The target is a putative kinase from Paracoccaceae: MIDWTQVDEMKLEMGTGFNEVVSMFLDEVGEVIARLESGADPETLGADLHFLKGATLNLGFSDFADMCESGERLVQQDRGDAVDIDALLVCYRASREVFCARLALNAA

The starting binder is a nanobody (VHH): DVQLVESGGGLVQPGGSLRLSCAYSGSILLIKRMDWYRQAPGKERELVAGIEIGDGDEADSTNYADSVKGRFTISRDSAKNTVYLQMNSLKPEDTAVYYCNADLSYRYWSRSYWGQGTQVTVSS

Folding the sequences together gives this model.
């Protein structure tokens, strides 16, 4: 679900800036997720999935990023209507919950 | 959220000077490059000056459009999230809206952010 090696590498590279950078990615991703929750827009879905894939790979959300990549391929095939938005949102929420819970423990 | 806020524009006589500022509100760690662009009425937006942010022991790298070389200087304050464009020997053809742009990236993600622009008018 989460690639913690990726997260640990980011923490080493960012040093004291790690929490600020993680918060930025979570905020950016959250804005796109809110748009998907309000109803996917066929004109922006491909770009949104591409953005979510890259940002969440940096956060180590490997399962969710794989779903974004699969959805992006569907949009590229003119099959954006086949993208399962509800499944994406379920995976995202589960991934985010695990991620934030671990980071809260490590902050102690 | 990343925000870029330009300031320092205004009306100036030919031969005068202005200093534009661009304040960045996010983490400097992700910024790879900051640029100044300008757009005059009826023209395409064009690059004016850019600064590539150095990391570790590397110094920043700058570049300029031919039309502004020797007159404009891009710089940044390493203690502040601010980039400057010092504009000297201004000409009427420098009249434009000036935009700040930041390119951010980390591994699998990149994004470009734009400011809202600041007007520079060079007129007698």
């Amino acid at each position: 679900m989460i690639d913690w090696t990726q997260v640990d590498e980011m923490k080493l590279e960012m040093g004291t800036g790690f929490n600020e950078v993680v918060s930025m990615f979570l905020d950016e991703v959250g804005e796109v997720i809110a748009r998907l929750e309000s109803g996917a827009d066929p004109e922006t879905l491909g770009a949104d999935l591409h953005f979510l894939k890259g940002a969440t790979l940096n956060l180590g959300f490997s399962d969710f990023a794989d779903m974004c990549e699969s959805g992006e391929r569907l949009v590229q095939q003119d099959r954006g209507d086949a993208v399962d938005i509800d499944a994406l949102l379920v995976c995202y929420r589960a991934s985010r919950e695990v991620f934030c819970a671990r980071l809260a423990l490590n902050a102690a | 959220d990343v925000q870029l806020v330009e300031s320092g524009g205004g009306l100036v006589q030919p031969g005068g000077s202005l200093r534009l500022s661009c304040a960045y509100s996010g983490s400097i760690l992700l910024i790879k490059r900051m640029d100044w662009y300008r757009q005059a009425p009826g023209k395409e937006r064009e690059l004016v000056a850019g600064i590539e942010i150095g990391d570790g022991d590397e110094a920043d790298s700058t570049n300029y459009a031919d039309s502004v070389k020797g007159r404009f200087t891009i710089s940044r304050d390493s203690a502040k999230n601010t980039v400057y464009l010092q504009m000297n020997s201004l000409k009427p053809e420098d009249t434009a809206v000036y935009y700040c742009n930041a390119d951010l990236s980390y591994r699998y993600w990149s994004r470009s952010y734009w400011g809202q622009g600041t007007q520079v008018t060079v007129s007698s």

Numbering is sequential along each chain, with no antibody scheme. The site is helical, with a nonpolar patch (target Met10, Met14, Val21, Met24, Phe25, Phe51) bordered by glutamates 9, 13, 20, 28 and 31. The binder meets it mainly through CDR1 and CDR3.

All structures and outcomes here are computed predictions, untested by experiment. Each trial alters the parent, meaning the best design so far.

## Trial 1: Leu29Phe

All told, the Leu29Phe variant is predicted to bind more weakly. In CDR1, leucine rests against the target's Gly17. Phenylalanine also reaches Val21, but the binder's neighboring Leu30 loses target Met24, so the ring may gain its contact at the expense of the loop's fit.

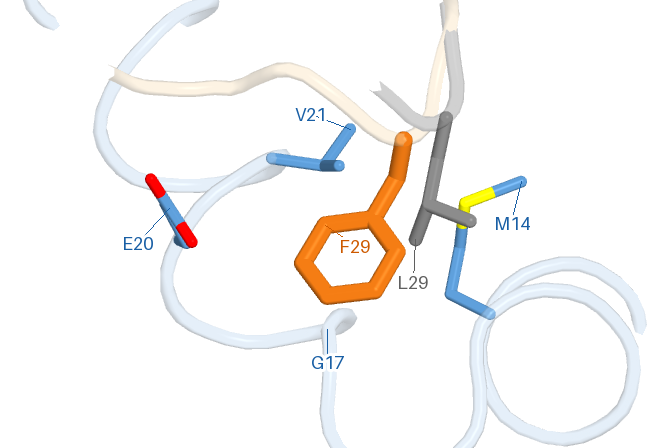
Leu29Phe, with the old side chain gray, the new one orange, and target Met14, Gly17, Glu20 and Val21 blue. Only one of the repeated predictions is pictured each time, with dashes for its possible hydrogen bonds; a bond that most other predictions lack is treated as absent in the text.

## Trial 2: Leu30Phe

Next to the parent, Leu30Phe is modelled as binding much worse. This CDR1 leucine nestles among the target's Met14, Val21, Met24 and Phe25, and phenylalanine keeps all but Met24. Both are hydrophobic, so the likely problem is the size and flat shape of the ring.

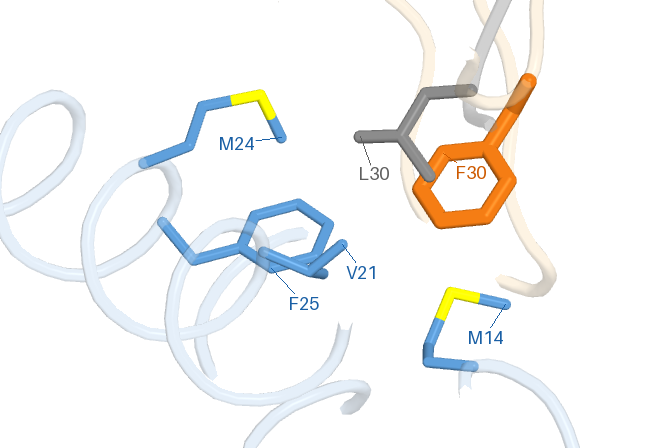
Leu30Phe with target Met14, Val21, Met24 and Phe25.

## Trial 3: Arg107Gly

Arg107Gly makes predicted binding weaker. The CDR3 arginine forms salt bridges with the target's Glu9 and Glu13, whereas glycine only grazes Asn58. The binder's Tyr108 also stops leaning on that asparagine. Losing the positive charge beside an acidic patch is the simplest explanation.

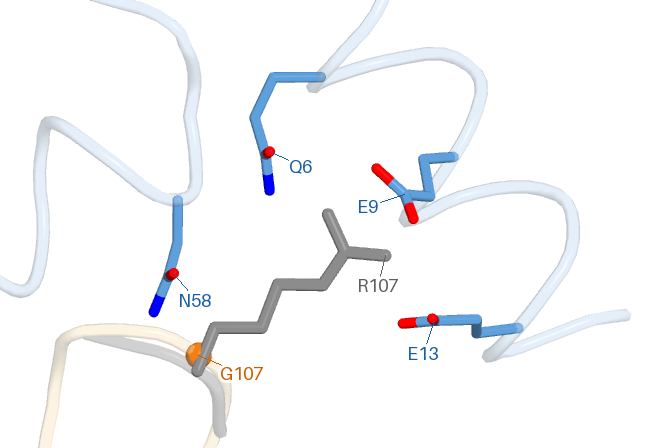
Arg107Gly with target Gln6, Glu9, Glu13 and Asn58.

## Trial 4: Leu29Gly and Arg111Tyr

Compared with the parent, Leu29Gly with Arg111Tyr produces much looser computed binding. Glycine gives up the contact with target Gly17 and may make CDR1 floppier. In CDR3, position 111 trades a salt bridge to target Glu28 for contact with Phe51. Either substitution could be responsible.

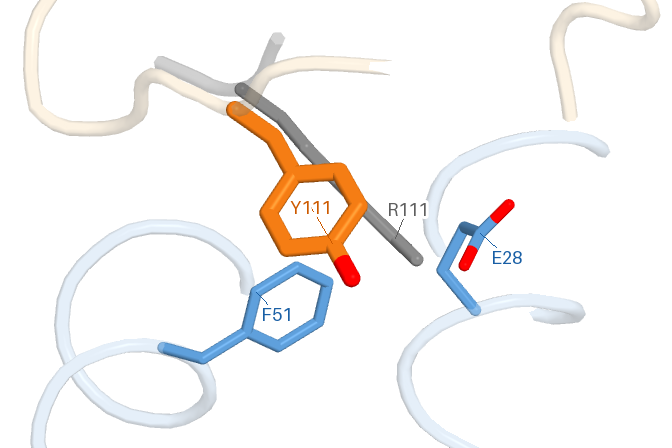
Arg111Tyr with target Glu28 and Phe51.

## Trial 5: Arg107Tyr

If Arg107Tyr is applied, binding is expected to go down. Tyrosine lies against the target's Glu13 and hydrogen bonds to it, but the salt bridges to Glu9 and Glu13 are gone. Taken with the glycine result, this suggests that a neutral side chain cannot stand in for the charge.

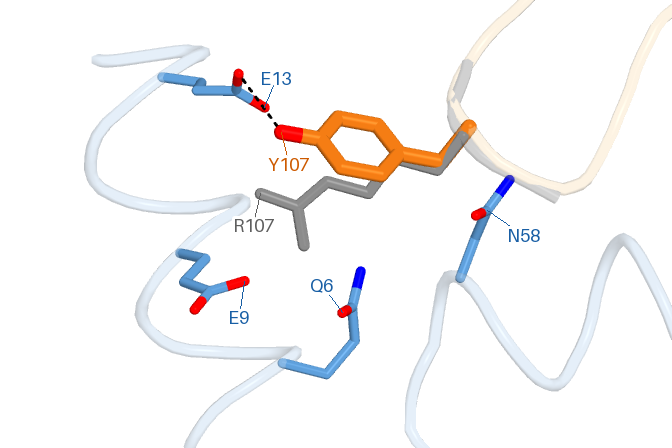
Arg107Tyr with target Gln6, Glu9, Glu13 and Asn58.

## Trial 6: Leu29Tyr and Trp109Asn

Leu29Tyr plus Trp109Asn greatly weakens predicted binding. The parent's Leu29 touches target Gly17, and its CDR3 tryptophan covers Met24, Phe25, Phe51 and Ala55. The variant cannot be placed reliably, so its contacts are unknown. Small, polar asparagine seems a poor cover for that greasy surface, though Tyr29 may contribute.

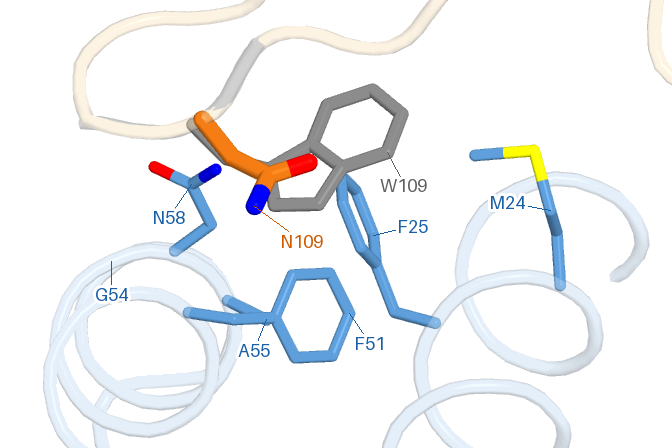
Trp109Asn with target Met24, Phe25, Phe51 and Ala55.

## Trial 7: Arg107Lys and Arg111His

Overall, the Arg107Lys and Arg111His variant is predicted to bind more strongly, and it becomes the parent. Lysine preserves the salt bridges to target Glu9 and Glu13. Histidine leaves Glu28 to settle against Phe51, and the binder's Trp109 picks up target Gly54.

Neither substitution can be credited alone, but the arginine's bridge to Glu28 appears dispensable. Tyr111 also reached Phe51 in trial 4, so that contact is no guarantee of improvement.

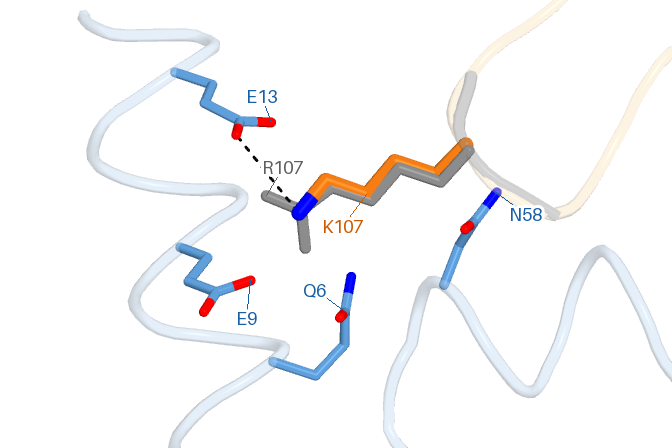
Arg107Lys with target Gln6, Glu9, Glu13 and Asn58.

## Trial 8: Leu29Tyr and Tyr106Phe

Against the new parent, Leu29Tyr with Tyr106Phe is modelled as binding much worse. Position 29, now touching target Gly17, Glu20 and Val21, exchanges Gly17 for Met14. In CDR3, Phe106 stays against Met10, Met14, Phe25 and Asn58 but has no hydroxyl for the hydrogen bond to Glu13. That loss and the bulkier ring at 29 are both plausible causes.

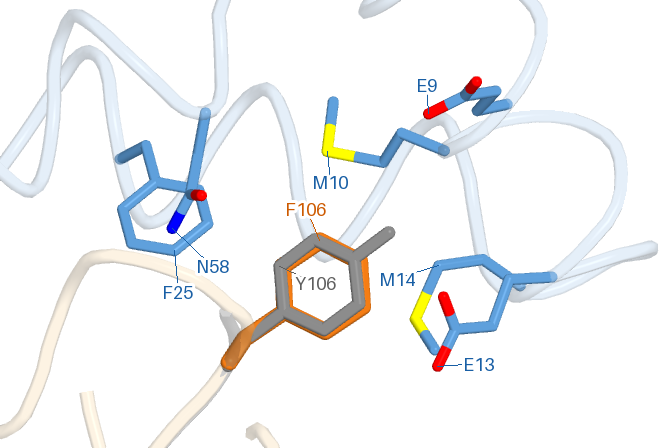
Tyr106Phe with target Met10, Glu13, Met14, Phe25 and Asn58.

## Trial 9: Leu30Phe and Tyr113Arg

Leu30Phe and Tyr113Arg together make predicted binding much weaker. Tyr113 in CDR3 lies along the target's Glu28 and hydrogen bonds to it, while arginine finds no stable partner. Phe30 keeps the leucine's contacts this time, but binder Ser27 loses target Met24 and Leu29 loses Gly17. The ring may be unsettling CDR1.

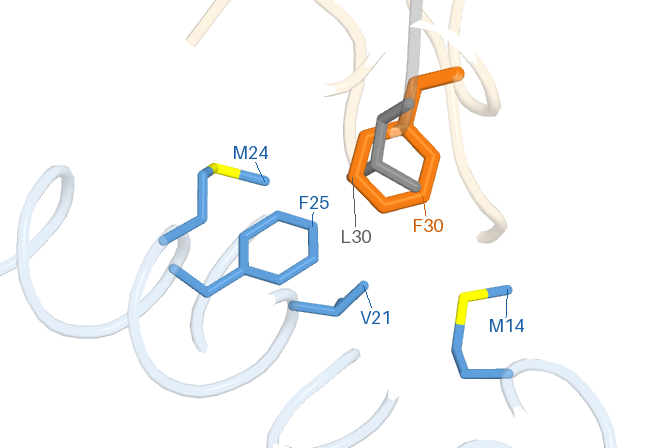
Leu30Phe with target Met14, Val21, Met24 and Phe25.

## Trial 10: Leu29Arg and Trp109Val

Relative to the parent, Leu29Arg with Trp109Val gives much looser computed binding. No dependable arrangement emerges to replace the contacts of Leu29 around target Val21 or Trp109 across Phe25 and Phe51. Valine is nonpolar but probably too short to span that patch, although its effect cannot be separated from the arginine's.

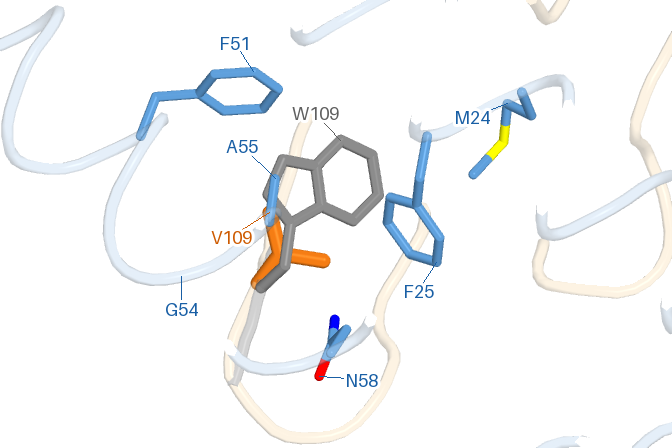
Trp109Val with target Met24, Phe25, Phe51, Gly54 and Ala55.

## Trial 11: Tyr113Arg

With Tyr113Arg alone, binding is expected to drop. Arginine does form a salt bridge with target Glu28 here, replacing the tyrosine's hydrogen bond and ring contact, while binder Leu29 loses target Glu20. An exposed ion pair on a flexible side chain may be worth less than a well-seated ring.

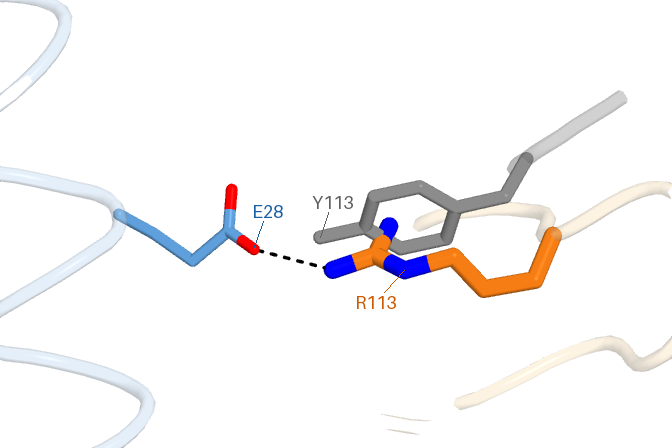
Tyr113Arg with target Glu28.

## Trial 12: Tyr108Trp and Tyr113Leu

Tyr108Trp plus Tyr113Leu weakens predicted binding. In CDR3, Trp108 retains the tyrosine's contacts with target Gly54, Leu57 and Asn58, including the backbone hydrogen bond to Asn58, and adds Gln6. Leu113 lets go of Glu28, and CDR1 contacts reshuffle. Losing Tyr113 is a reasonable suspect given trial 11, but the tryptophan is not tested alone.

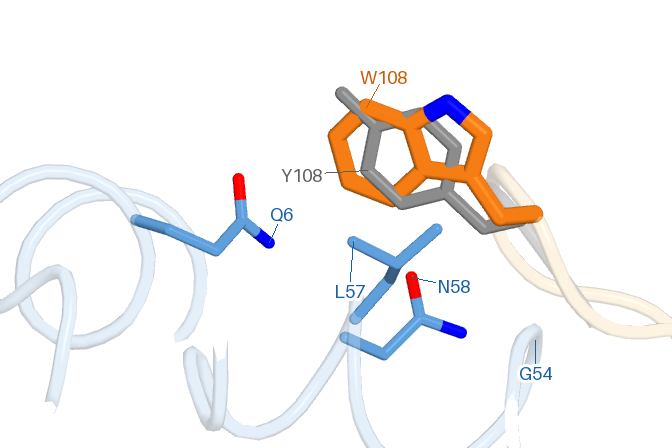
Tyr108Trp with target Gln6, Gly54, Leu57 and Asn58.

## Trial 13: Glu58Tyr

On balance, the Glu58Tyr variant is predicted to bind more strongly and takes over as parent. Neither residue at this binder CDR2 position has a lasting target contact. Elsewhere, framework Val2 gains target Met24 and Glu28, with a backbone hydrogen bond to the latter, while binder Ser27 loses Met24 and Leu29 loses Glu20.

Removing a negative charge may help against an acidic target, but the contacts give no direct explanation.

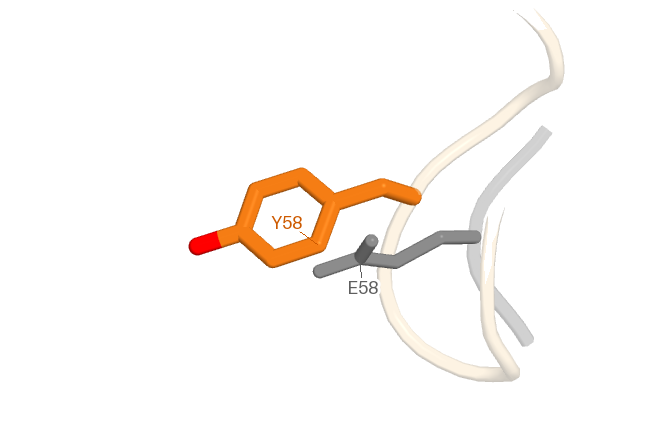
Glu58Tyr, with no target residue close enough to draw.

## Trial 14: Gly26Lys and Ser27Gly

Next to the parent, Gly26Lys with Ser27Gly is modelled as binding about equally well, so the parent stays. In CDR1, Gly26 only brushes target Glu20, whereas lysine lies against Met24 and forms a salt bridge with the target's Asp27. Gly27 gives up the serine's hydrogen bond to Glu20, and binder Leu30 gains target Met14. Gains and losses may simply cancel.

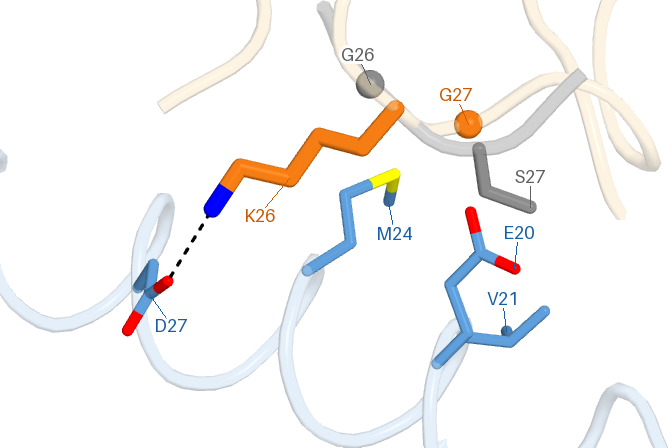
Gly26Lys and Ser27Gly with target Glu20, Val21, Met24 and Asp27.

## Trial 15: Gly26Leu and Ser27Pro

Gly26Leu and Ser27Pro make predicted binding stronger, and both are carried forward. Leu26, like glycine, hardly meets target Glu20. Pro27 drops the serine's hydrogen bond but fits against Glu20, Val21 and Met24, while binder Val2 loses its target contacts. Proline's nonpolar ring plausibly suits this surface, and either substitution could stiffen the loop.

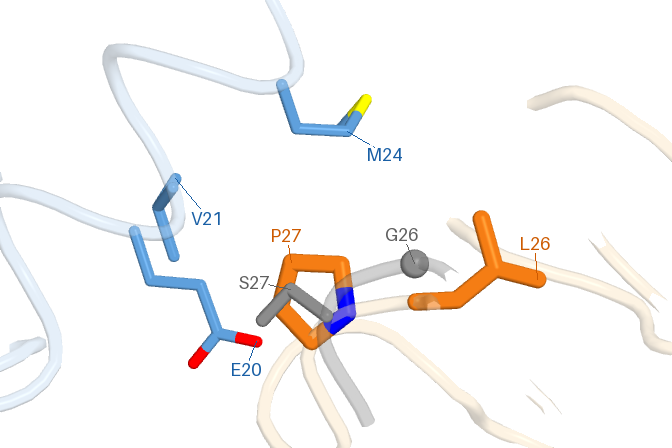
Gly26Leu and Ser27Pro with target Glu20, Val21 and Met24.

## Trial 16: Tyr106Phe and Tyr108Lys

Compared with the parent, Tyr106Phe with Tyr108Lys produces much looser computed binding. Phe106 keeps its packing but again lacks the hydrogen bond to target Glu13. Lys108 loses the tyrosine's hold on Gly54, Leu57 and Asn58, backbone hydrogen bond included. That uncharged stretch probably suits a ring better than a lysine, though both changes may hurt.

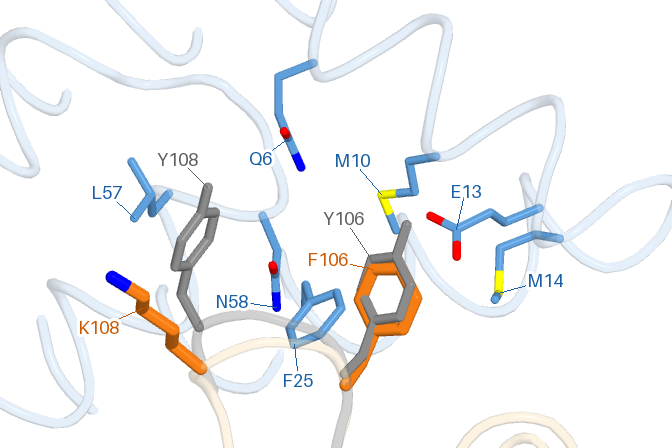
Tyr106Phe and Tyr108Lys with target Glu13, Met14, Phe25, Leu57 and Asn58.

## Trial 17: Leu26Asn and Trp109Met

If Leu26Asn and Trp109Met are applied, binding is expected to fall sharply. Asn26 loses only a marginal contact with target Glu20. Met109 still reaches Phe25, Phe51 and Ala55 but not Met24 or Gly54, and binder Asp1 comes near the like-charged target Glu28. The reduced coverage at 109 is the likelier cause.

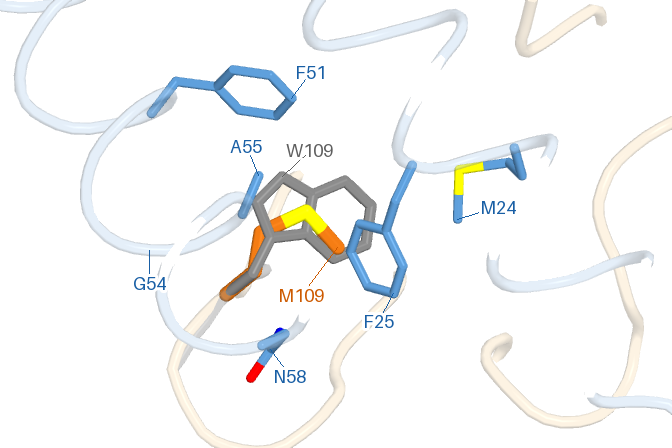
Trp109Met with target Met24, Phe25, Phe51, Gly54 and Ala55.

## Trial 18: Pro27Val and Tyr106Met

Pro27Val plus Tyr106Met greatly weakens predicted binding. Valine touches the same target residues as proline. Methionine keeps much of the tyrosine's packing but loses target Glu13 and the backbone hydrogen bond to Asn58. Binder Lys107 picks up a backbone bond to Asn58 but loses its Glu13 salt bridge, and Leu29 and Leu30 lose Met14 and Phe25, respectively. This points toward position 106, without clearing the valine.

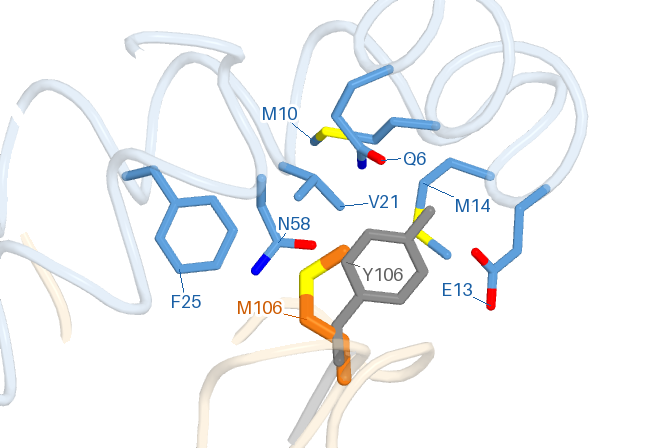
Tyr106Met with target Met10, Glu13, Met14, Phe25 and Asn58.

## Trial 19: Leu30Asn and Tyr108Thr

All told, the Leu30Asn and Tyr108Thr variant is predicted to bind far more weakly. The parent's Leu30 sits on target Val21, Met24 and Phe25, and Tyr108 on Gly54, Leu57 and Asn58. The variant's placement is too uncertain to read contacts from. Putting small polar side chains at both positions probably removes too much nonpolar packing.

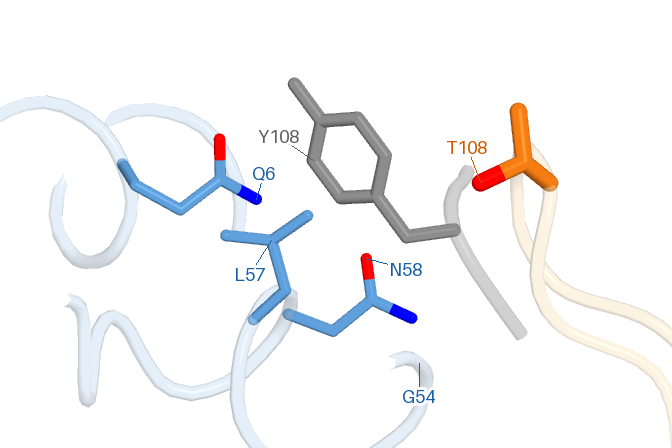
Tyr108Thr with target Gln6, Gly54, Leu57 and Asn58.

## What this target wants

The best design comes from trial 15 and carries Gly26Leu, Ser27Pro, Glu58Tyr, Arg107Lys and Arg111His. It is predicted to bind far better than the start, with a confidently modelled interface.

Final sequence: DVQLVESGGGLVQPGGSLRLSCAYSLPILLIKRMDWYRQAPGKERELVAGIEIGDGDYADSTNYADSVKGRFTISRDSAKNTVYLQMNSLKPEDTAVYYCNADLSYKYWSHSYWGQGTQVTVSS

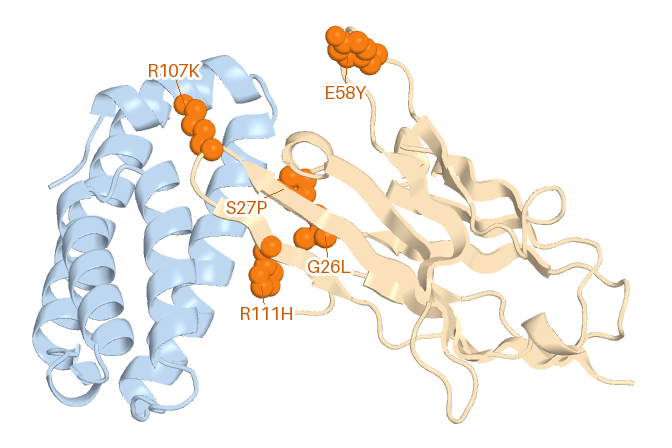
The final complex, with the target pale blue, the binder pale orange and the changed side chains as orange spheres.

In CDR3, the predictions favor Trp109 spanning the target's Met24, Phe25, Phe51, Gly54 and Ala55, Tyr106 covering Met10 and Met14 while hydrogen bonding to Glu13, and Tyr108 against Leu57 and Asn58. The evidence for these aromatics comes only from paired substitutions. Position 107 wants a positive charge facing target Glu9 and Glu13, while Glu28 does better with Tyr113 than with arginine. His111 sits well against target Phe51.

In CDR1, they favor compact nonpolar side chains: leucines at 29 and 30, and Pro27, introduced with Leu26, against target Val21 and Met24. Away from the contact surface, tyrosine is preferred to glutamate at binder position 58.

The changes to avoid, by these predictions, are aromatic rings at 29 or 30, smaller side chains at 108 or 109, loss of the Tyr106 hydroxyl and a neutral residue at 107. An added salt bridge does not by itself improve predicted binding, even on this acidic target.